Substitutions at the interface of an antibody Fv and a bacterial acylphosphatase

The target was a bacterial acylphosphatase, and the binder was an antibody Fv. Nothing was measured in a laboratory: the structures and the effect of each change were all computed.

Target sequence: MDTQRWQLLISGRVQGVYYRASTEQKASDLGLTGYARNLSDGRVEVVAEGPEDRLSELKSWCSDGPPEARVDDIDVTTQPPTGEFSGFSVR

Starting design: VH: QVQLVQSGAEVKKPGASVKVSCKAFGYTFTSLVIHWVRQAPGQGLEWVGWIAPNSGTTRYAQKFQGRVTMTRDTSISTAYMELSRLRSDDTAVYYCARFPAGSPSTGKSWGQGTMVTVSS VL: DIQMTQSPSSVSASVGDRVTIACQASQYIFGWVNWYQQRPGKAPQLLIYKASNLQSGVPSRFSGSGSGTDFTLTINSLQPEDFATYYCQQSLFTPRTFGGGTKLEIK

Predicted complex (target, then binder):
């Protein structure tokens, strides 16, 4: 599978609940690169690069998130992959 | 407990604009994105766009770019969709809705719909 | 944009019958399909999410299956309240697009 790049905009009770840290762990376990960061509007942005099937698995995990999270919506768009990431980080 | 309540039916002439409101009850700004979907009489569902009510950030279907504007007033927990330069084929029921990403949370709902009729 | 092609456009059936509705995506979407029921004059309601998961409160006679591009909704032992229009929706990417609908009518 070719490398893909997805941007996930995650809405809900997703800040202050260890969402980014948990996402970093899951993405790293899937071999994905990229980052997770909090947005000023209360959402979390996840940008991830890797095989589409692994990105789909990450989205599925993100739909539930860690125990204290409540995920209301995930908006996913594709972007051209850049290969700019050496690992997955929290920003 | 979460409910979306929309404004009443509108009749408009071609070339006019319409602004539909969607008031959220039990709503929290940090958790919600409001989607707008329309349905022409006897037809299927067509996605119009979404707004993130906290920031006002929007995304529109390409078909509606340049004619639709989505806004919100956070002080009254209300989202709006305005459609300009109306044509007869804009006649539809317009819904506001939440689309849960996985297992639905409290607050998943569709509004009751707003009929917009565009006639000459 | 991902096109969702739904078939049939309408079906007549009797109470107690089994009905299958198909939905095909224009590209691979894994299991990211929702199914909605819309009764006349009402807003749509979610039945199935992520291809096969029943929404809370939905009767077990409803089931969903499929992966990739081909998905089905099955209604076993139809009840009078099941006569409605059914829509699939791809939920992977923006814009979230719907199938054309399947109207289920009483025979």
């Amino acid at each position: 599978m070719d490398t893909q790049r997805w941007q996930l905009l995650i809405s809900g009770r997703v800040q202050g609940v260890y969402y980014r840290a948990s996402t970093e762990q899951k993405a790293s376990d899937l071999g994905l690169t990229g980052y997770a960061r909090n947005l000023s509007d209360g959402r979390v942005e996840v940008v991830a690069e890797g095989p589409e099937d692994r990105l789909s698995e990450l989205k599925s995990w993100c739909s539930d998130g860690p125990p204290e999270a409540r995920v209301d919506d995930i908006d996913v768009t594709t972007q051209p992959p850049t290969g700019e990431f050496s690992g997955f980080s929290v920003r | 407990q979460v409910q979306l309540v929309q404004s009443g039916a509108e009749v408009k002439k071609p070339g006019a604009s319409v602004k539909v409101s969607c008031k959220a009850f039990g709503y929290t700004f940090t958790s919600l994105v409001i989607h707008w979907v329309r349905q022409a009489p006897g037809q299927g569902l067509e996605w119009v766009g979404w707004i993130a009510p906290n920031s006002g950030t929007t995304r529109y279907a390409q078909k509606f770019q340049g004619r639709v504007t989505m806004t919100r007033d956070t002080s009254i927990s209300t989202a709006y969709m305005e459609l300009s330069r109306l044509r007869s084929d804009d006649t539809a029921v317009y819904y506001c809705a939440r689309f849960p990403a996985g297992s639905p949370s409290t607050g998943k709902s569709w509004g009751q719909g707003t009929m917009v009729t565009v006639s000459s | 944009d991902i096109q969702m092609t739904q078939s049939p456009s309408s079906v007549s059936a009797s109470v107690g019958d089994r009905v299958t509705i198909a939905c095909q995506a224009s590209q691979y979407i894994f299991g990211w399909v929702n199914w909605y029921q819309q009764r006349p004059g009402k807003a749509p309601q979610l039945l199935i999410y992520k291809a096969s998961n029943l929404q809370s409160g939905v009767p077990s006679r409803f089931s969903g299956s499929g992966s990739g591009t081909d998905f089905t909704l099955t209604i076993n032992s139809l009840q009078p309240e099941d006569f409605a229009t059914y829509y699939c929706q791809q939920s992977l990417f923006t814009p979230r697009t719907f199938g054309g609908g399947t109207k289920l009518e009483i025979k």

Residues were numbered sequentially along each chain rather than by an antibody convention. Binder residues are marked heavy-chain or light-chain, and all others belong to the target.

The starting design sat across the target strand running from V71 to T78 and the neighbouring helix from E52 to D64. Three aspartates on that strand each met an arginine: D72 paired with heavy-chain R98, D73 with light-chain R96, and D75 with heavy-chain R59. Light-chain F30 and W32 lay against the helix, while light-chain L92 and F93 covered target W6. On the other side, the heavy chain reached target G12 and the loop residue D41.

1. The heavy-chain S31N+A101P mutant was predicted to bind more strongly than the starting design. In CDR-H1, N31 kept the contact with target G12 and added a hydrogen bond between their backbones. In CDR-H3, alanine had touched target D73 and I74, and proline extended this to S63 and V71. Nearby, the backbone of heavy-chain S103 gained a hydrogen bond to D64. Proline may have filled the space between helix and strand while stiffening the loop, but neither substitution was tested alone. Both were carried forward as the running best.

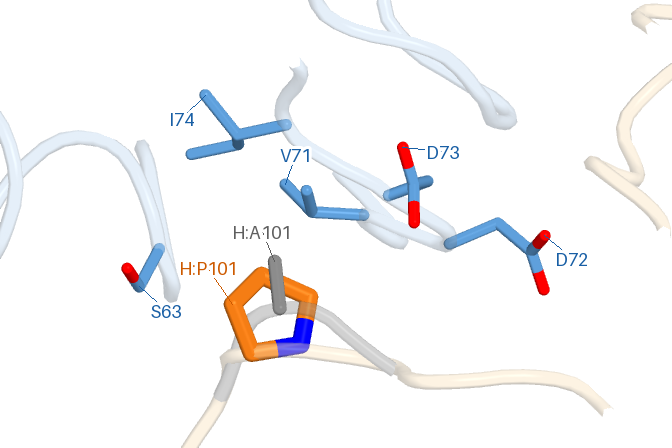
Heavy-chain A101P, with the old side chain in gray, the new one in orange, and target S63 and V71 to I74 in blue. In every panel, a dashed line is a polar contact in that particular model; some don't hold up in repeat predictions, and the text doesn't count them.

2. The modelled affinity of heavy-chain N54H+R59H was far lower than that of the running best. In CDR-H2, N54 had hydrogen-bonded to the backbone of target D41, and R59 had formed the salt bridge with target D75. The mutant could not be placed reliably on the target. Histidine is shorter than arginine and mostly uncharged, so a lost salt bridge was a plausible cause, although either substitution could have been responsible.

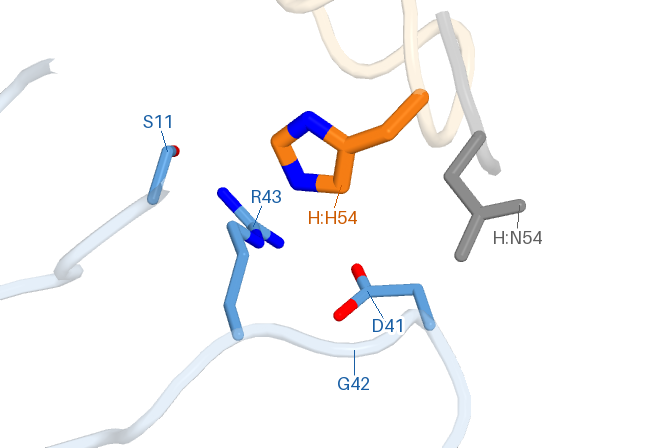
Heavy-chain N54H beside target S11, D41, G42 and R43.

3. With heavy-chain L32R+V33Y, computed binding came out far weaker than for the running best. These CDR-H1 positions had rested on target D72 and D73. The new arginine formed a salt bridge with D72, and the tyrosine hydrogen-bonded to R43 and touched D73 and D75. However, heavy-chain R98 lost its own bridge to D72, and heavy-chain N31 and S55 lost their hydrogen bonds to G12 and D41. The larger side chains apparently made their contacts at the expense of existing ones.

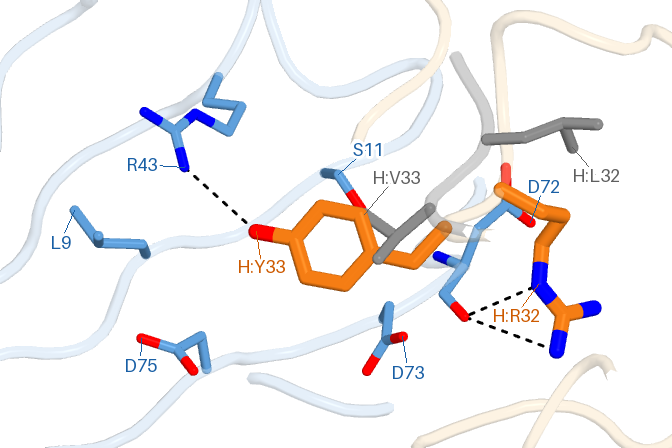
Heavy-chain L32R+V33Y with target R43, D72, D73 and D75.

4. Once the binder acquired light-chain L92W, the complex was expected to be far less stable than that of the running best. This CDR-L3 leucine had leaned on target W6, with its backbone hydrogen-bonded to K59. No dependable arrangement emerged for the mutant. An indole ring may simply have been too large for the space beside W6.

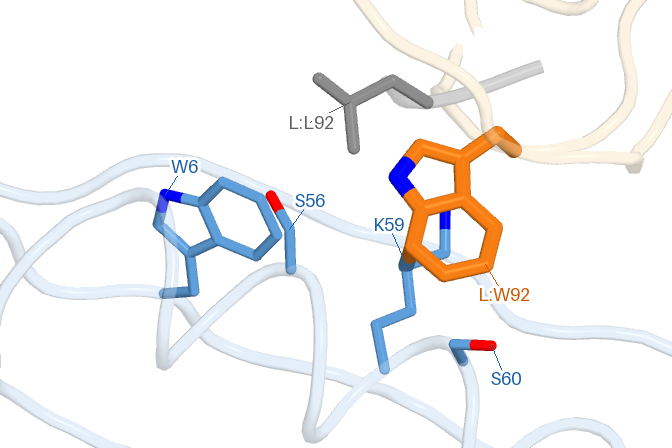
Light-chain L92W near target W6, S56, K59 and S60.

5. In short, heavy-chain F99L was predicted to be much worse than the running best. The CDR-H3 phenylalanine had only grazed target D72 and D73, and leucine made no consistent contact. The losses appeared elsewhere: heavy-chain N31 and S55 gave up their hydrogen bonds to G12 and D41, and heavy-chain P101 came away from V71. This suggested that the ring supported the surrounding loops, a role that a residue can play with little direct contact.

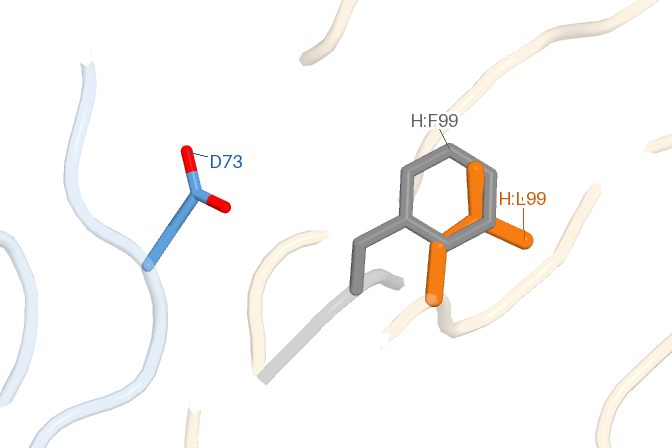
Heavy-chain F99L next to target D73.

6. The heavy-chain S103H + light-chain F93K mutant was expected to bind more weakly than the running best. The histidine only brushed target D64, where the serine backbone had made a hydrogen bond. The lysine kept the phenylalanine's contacts with W6 and V76, exchanged packing against T78 for a hydrogen bond, and added a salt bridge to E52. Heavy-chain N31 also lost its backbone bond to G12. The new polar contacts seemingly did not repay the losses, though the cost could not be assigned to one substitution.

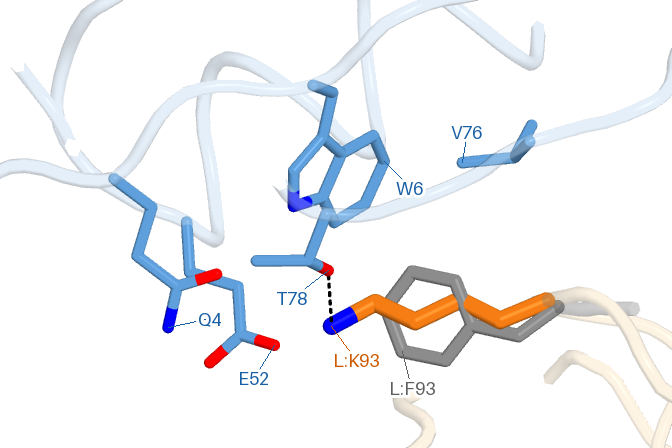
Light-chain F93K among target W6, E52, V76 and T78.

7. The predicted affinity of light-chain F30N fell far below that of the running best. This CDR-L1 phenylalanine had spread over E52, D53 and S56 on the target helix, and the mutant's position was left uncertain. Even polar residues offer carbon surfaces to a flat ring, and the small, polar asparagine probably could not cover them.

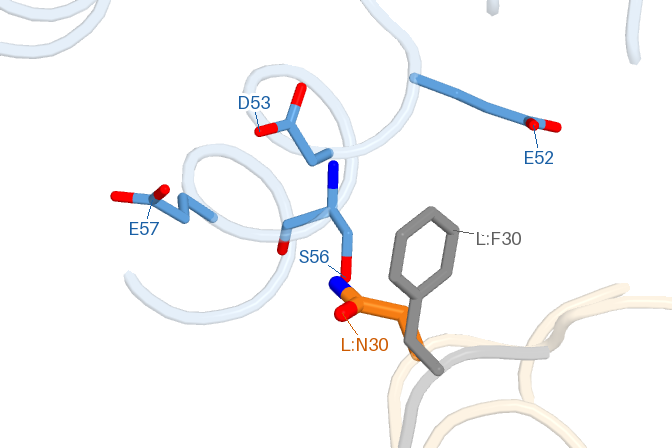
Light-chain F30N, laid onto the earlier design's pose, with target E52, D53, S56 and E57.

8. With heavy-chain P101R + light-chain L92I, modelled binding came out much weaker than for the running best. The proline had fitted against target S63, V71, D73 and I74, and the leucine against W6. There was no trustworthy structure from which to read new contacts. Arginine may have been too long despite the acidic surroundings, or the branching of isoleucine near the backbone may have disturbed CDR-L3.

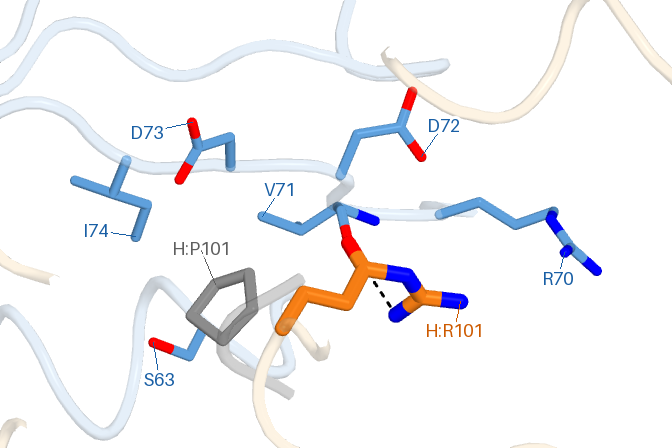
Heavy-chain P101R with target S63 and R70 to I74.

9. Given heavy-chain N31D+P101A, the complex was predicted to be less stable than that of the running best. Aspartate preserved the asparagine's contacts with target G12. Alanine made backbone hydrogen bonds to S63 and D72 but lacked the proline's packing against S63 and V71. Heavy-chain S103 gained a hydrogen bond to D64, while light-chain L92 lost its bond to K59. The result fitted a preference for proline, although the new negative charge, facing an acidic site, could also have contributed.

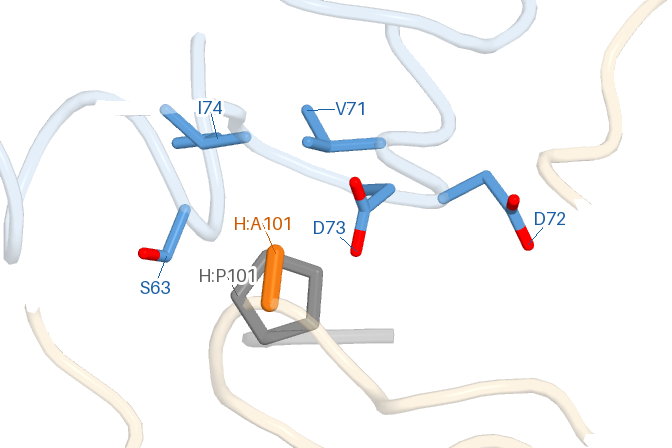
Heavy-chain P101A beside target S63 and V71 to I74.

10. The computed verdict on heavy-chain P101M was simple: far worse than the running best. The proline had touched both helix and strand, whereas the mutant settled into no convincing binding mode. Because this substitution came alone, it indicated that hydrophobic character was not enough here. The compact shape of proline, its restraint of the backbone, or both probably mattered.

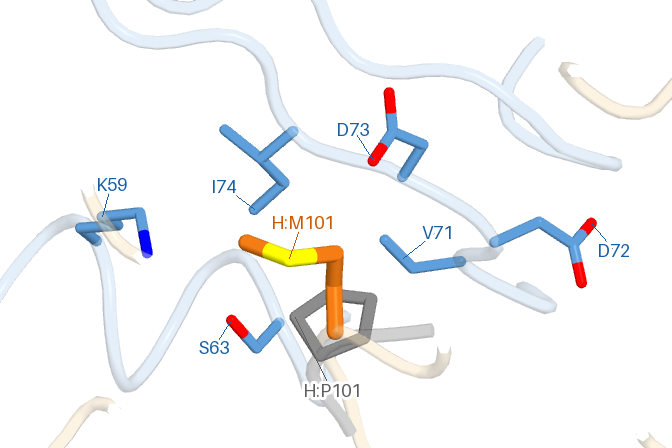
Heavy-chain P101M with target K59, S63 and V71 to I74.

11. The light-chain W32Y mutant was predicted to bind far more weakly than the running best. In CDR-L1, tryptophan had hydrogen-bonded to target S56 while lying across K59 and S60. The tyrosine's contacts could not be established. It too is aromatic and can donate a hydrogen bond, but its smaller ring and differently placed donor presumably could not do both jobs here.

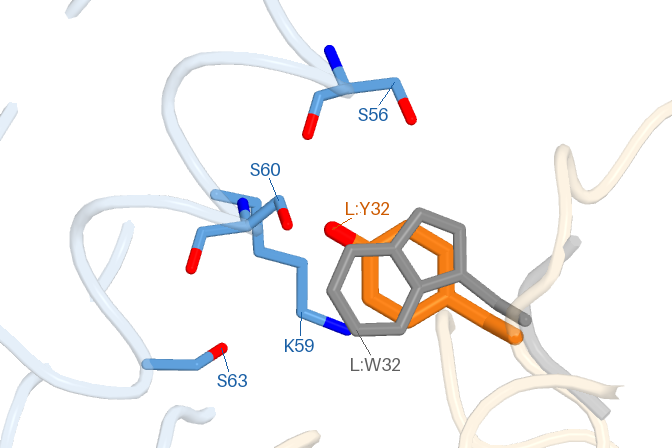
Light-chain W32Y, laid onto the earlier design's pose, with target S56, K59, S60 and S63.

12. The computed affinity of heavy-chain R59Y+P100G was much lower than that of the running best. The arginine had paired with target D75, and the CDR-H3 proline had rested against D72. The mutant's orientation remained unresolved. Tyrosine removed a complementary charge and glycine probably loosened the loop, and either might have sufficed. As in mutant 2, the arginine was not replaced alone.

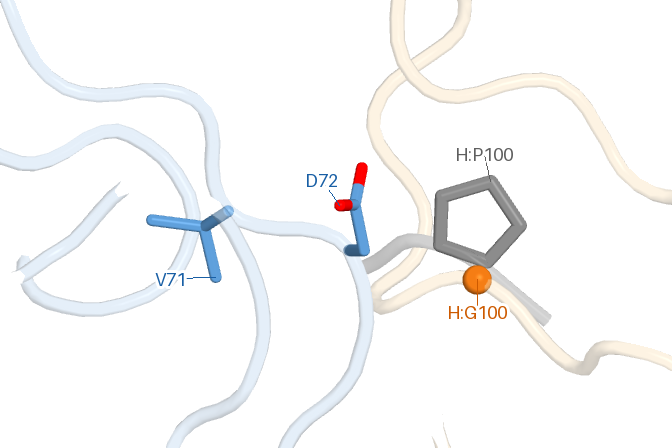
Heavy-chain P100G next to target V71 and D72.

13. With light-chain T94S, predicted binding came out stronger than for the running best. At this CDR-L3 position, both threonine and serine hydrogen-bonded to target D75 and paired backbone to backbone with V76. The substitution removed only a methyl group, and the unchanged contacts did not explain the gain. It joined heavy-chain S31N+A101P in the new running best.

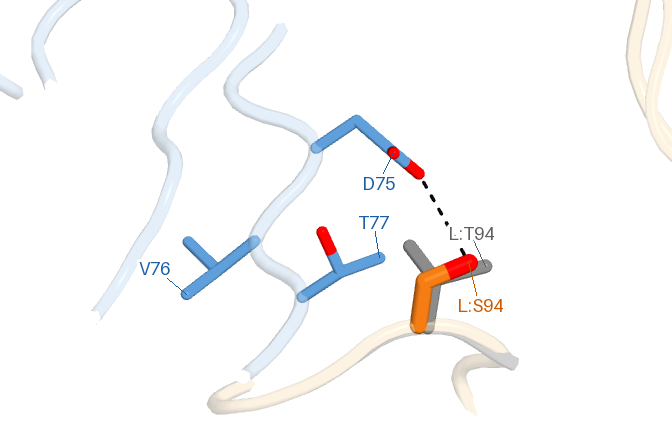
Light-chain T94S along target D75, V76 and T77.

14. With the binder carrying heavy-chain L32Y + light-chain S91M, the complex was expected to be far less stable than that of the running best. The leucine had touched target D72, and the serine backbone had hydrogen-bonded to K59. The modelled complex was too uncertain to interpret. Both replacements added bulk, so crowding was a reasonable guess, as it was when heavy-chain L32 was enlarged in mutant 3.

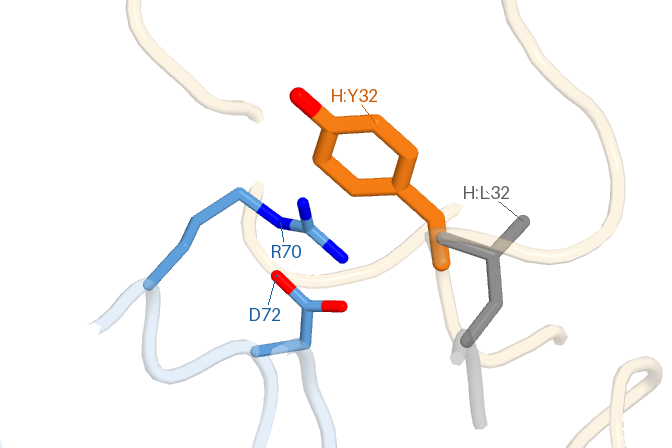
Heavy-chain L32Y near target R70 and D72.

15. In a word, the predicted effect of heavy-chain S103R was neutral. This CDR-H3 position kept its backbone hydrogen bond to target D64, and arginine added a salt bridge to the same residue. The attraction may have been offset by the cost of shedding water and immobilizing a long side chain. The running best kept serine.

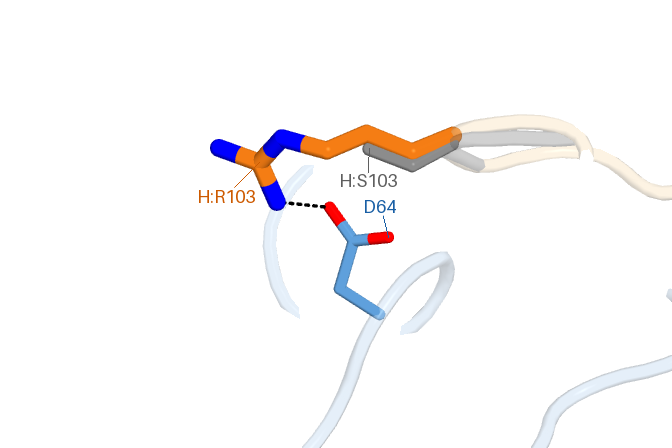
Heavy-chain S103R with target D64.

16. The heavy-chain A52L+G102N mutant was expected to bind more strongly than the running best. In CDR-H2, alanine had scarcely reached target R43, whereas leucine lay against both D41 and R43. In CDR-H3, glycine had only skimmed S63 and D64, whereas asparagine touched S63 and hydrogen-bonded to D64. Heavy-chain W50 lost its contacts with D75, and heavy-chain S55 its hydrogen bond to D41. Filling unused space apparently outweighed those losses, and both substitutions entered the running best.

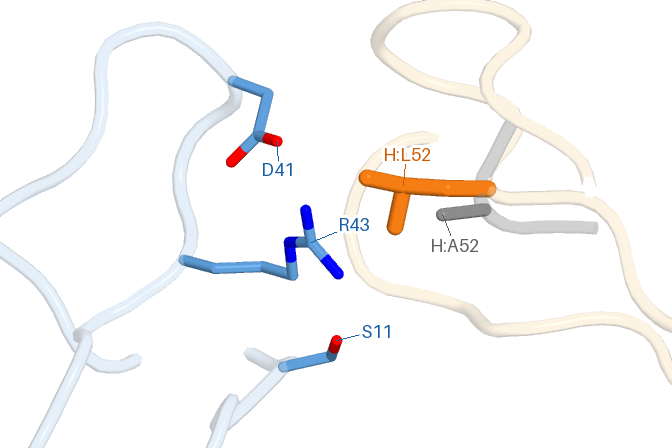
Heavy-chain A52L beside target S11, D41 and R43.

17. The modelled affinity of heavy-chain N102G was about the same as that of the running best. Restoring glycine gave up the packing against target S63 and the hydrogen bond to D64, while heavy-chain P101 regained contact with D73. The asparagine thus seemed dispensable, which pointed to heavy-chain A52L as the main source of the preceding gain. The running best kept asparagine.

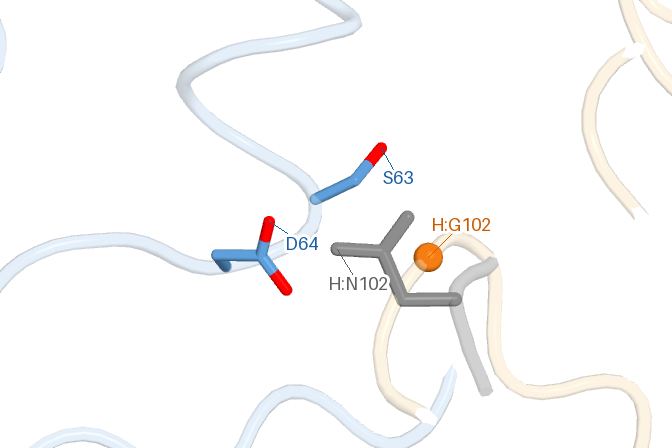
Heavy-chain N102G with target S63 and D64.

The best design overall was mutant 16, which carried heavy-chain S31N+A52L+A101P+G102N and light-chain T94S. It was predicted to bind far better than the starting design, and its interface was modelled with confidence.

Final design: VH: QVQLVQSGAEVKKPGASVKVSCKAFGYTFTNLVIHWVRQAPGQGLEWVGWILPNSGTTRYAQKFQGRVTMTRDTSISTAYMELSRLRSDDTAVYYCARFPPNSPSTGKSWGQGTMVTVSS VL: DIQMTQSPSSVSASVGDRVTIACQASQYIFGWVNWYQQRPGKAPQLLIYKASNLQSGVPSRFSGSGSGTDFTLTINSLQPEDFATYYCQQSLFSPRTFGGGTKLEIK

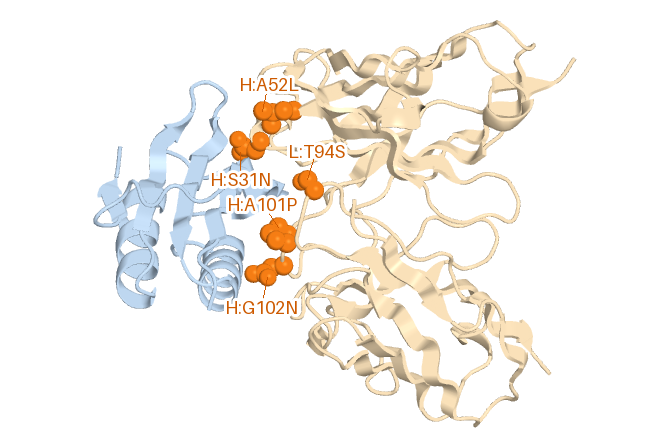
The whole final complex, with the target in pale blue, the binder in pale orange, and side chains that differ from the start as orange spheres.

The predictions favored a binder that met the acidic strand with well-placed positive charges and covered the helix with aromatic rings. Heavy-chain R98, light-chain R96 and heavy-chain R59 remained paired with target D72, D73 and D75, although none was tested alone. Single substitutions supported keeping light-chain F30 and W32 on the helix, light-chain L92 beside target W6, and heavy-chain F99 as a likely support for the loops. Light-chain F93 stayed over target W6, V76 and T78, and heavy-chain N31 against G12.

Around these anchors, the predictions preferred a compact proline at heavy-chain 101, a leucine reaching target D41 and R43 from heavy-chain 52, and a small hydroxyl side chain, serine, at light-chain 94. Heavy-chain 102 accepted glycine or asparagine, and heavy-chain 103 serine or arginine. The changes to avoid were shrinking the aromatic anchors, putting long or bulky side chains at heavy-chain 101 or light-chain 92, and probably enlarging heavy-chain 32 or removing the charge at heavy-chain 59. No mutant that formed a new salt bridge improved predicted binding, so fit appeared to matter more than extra charge.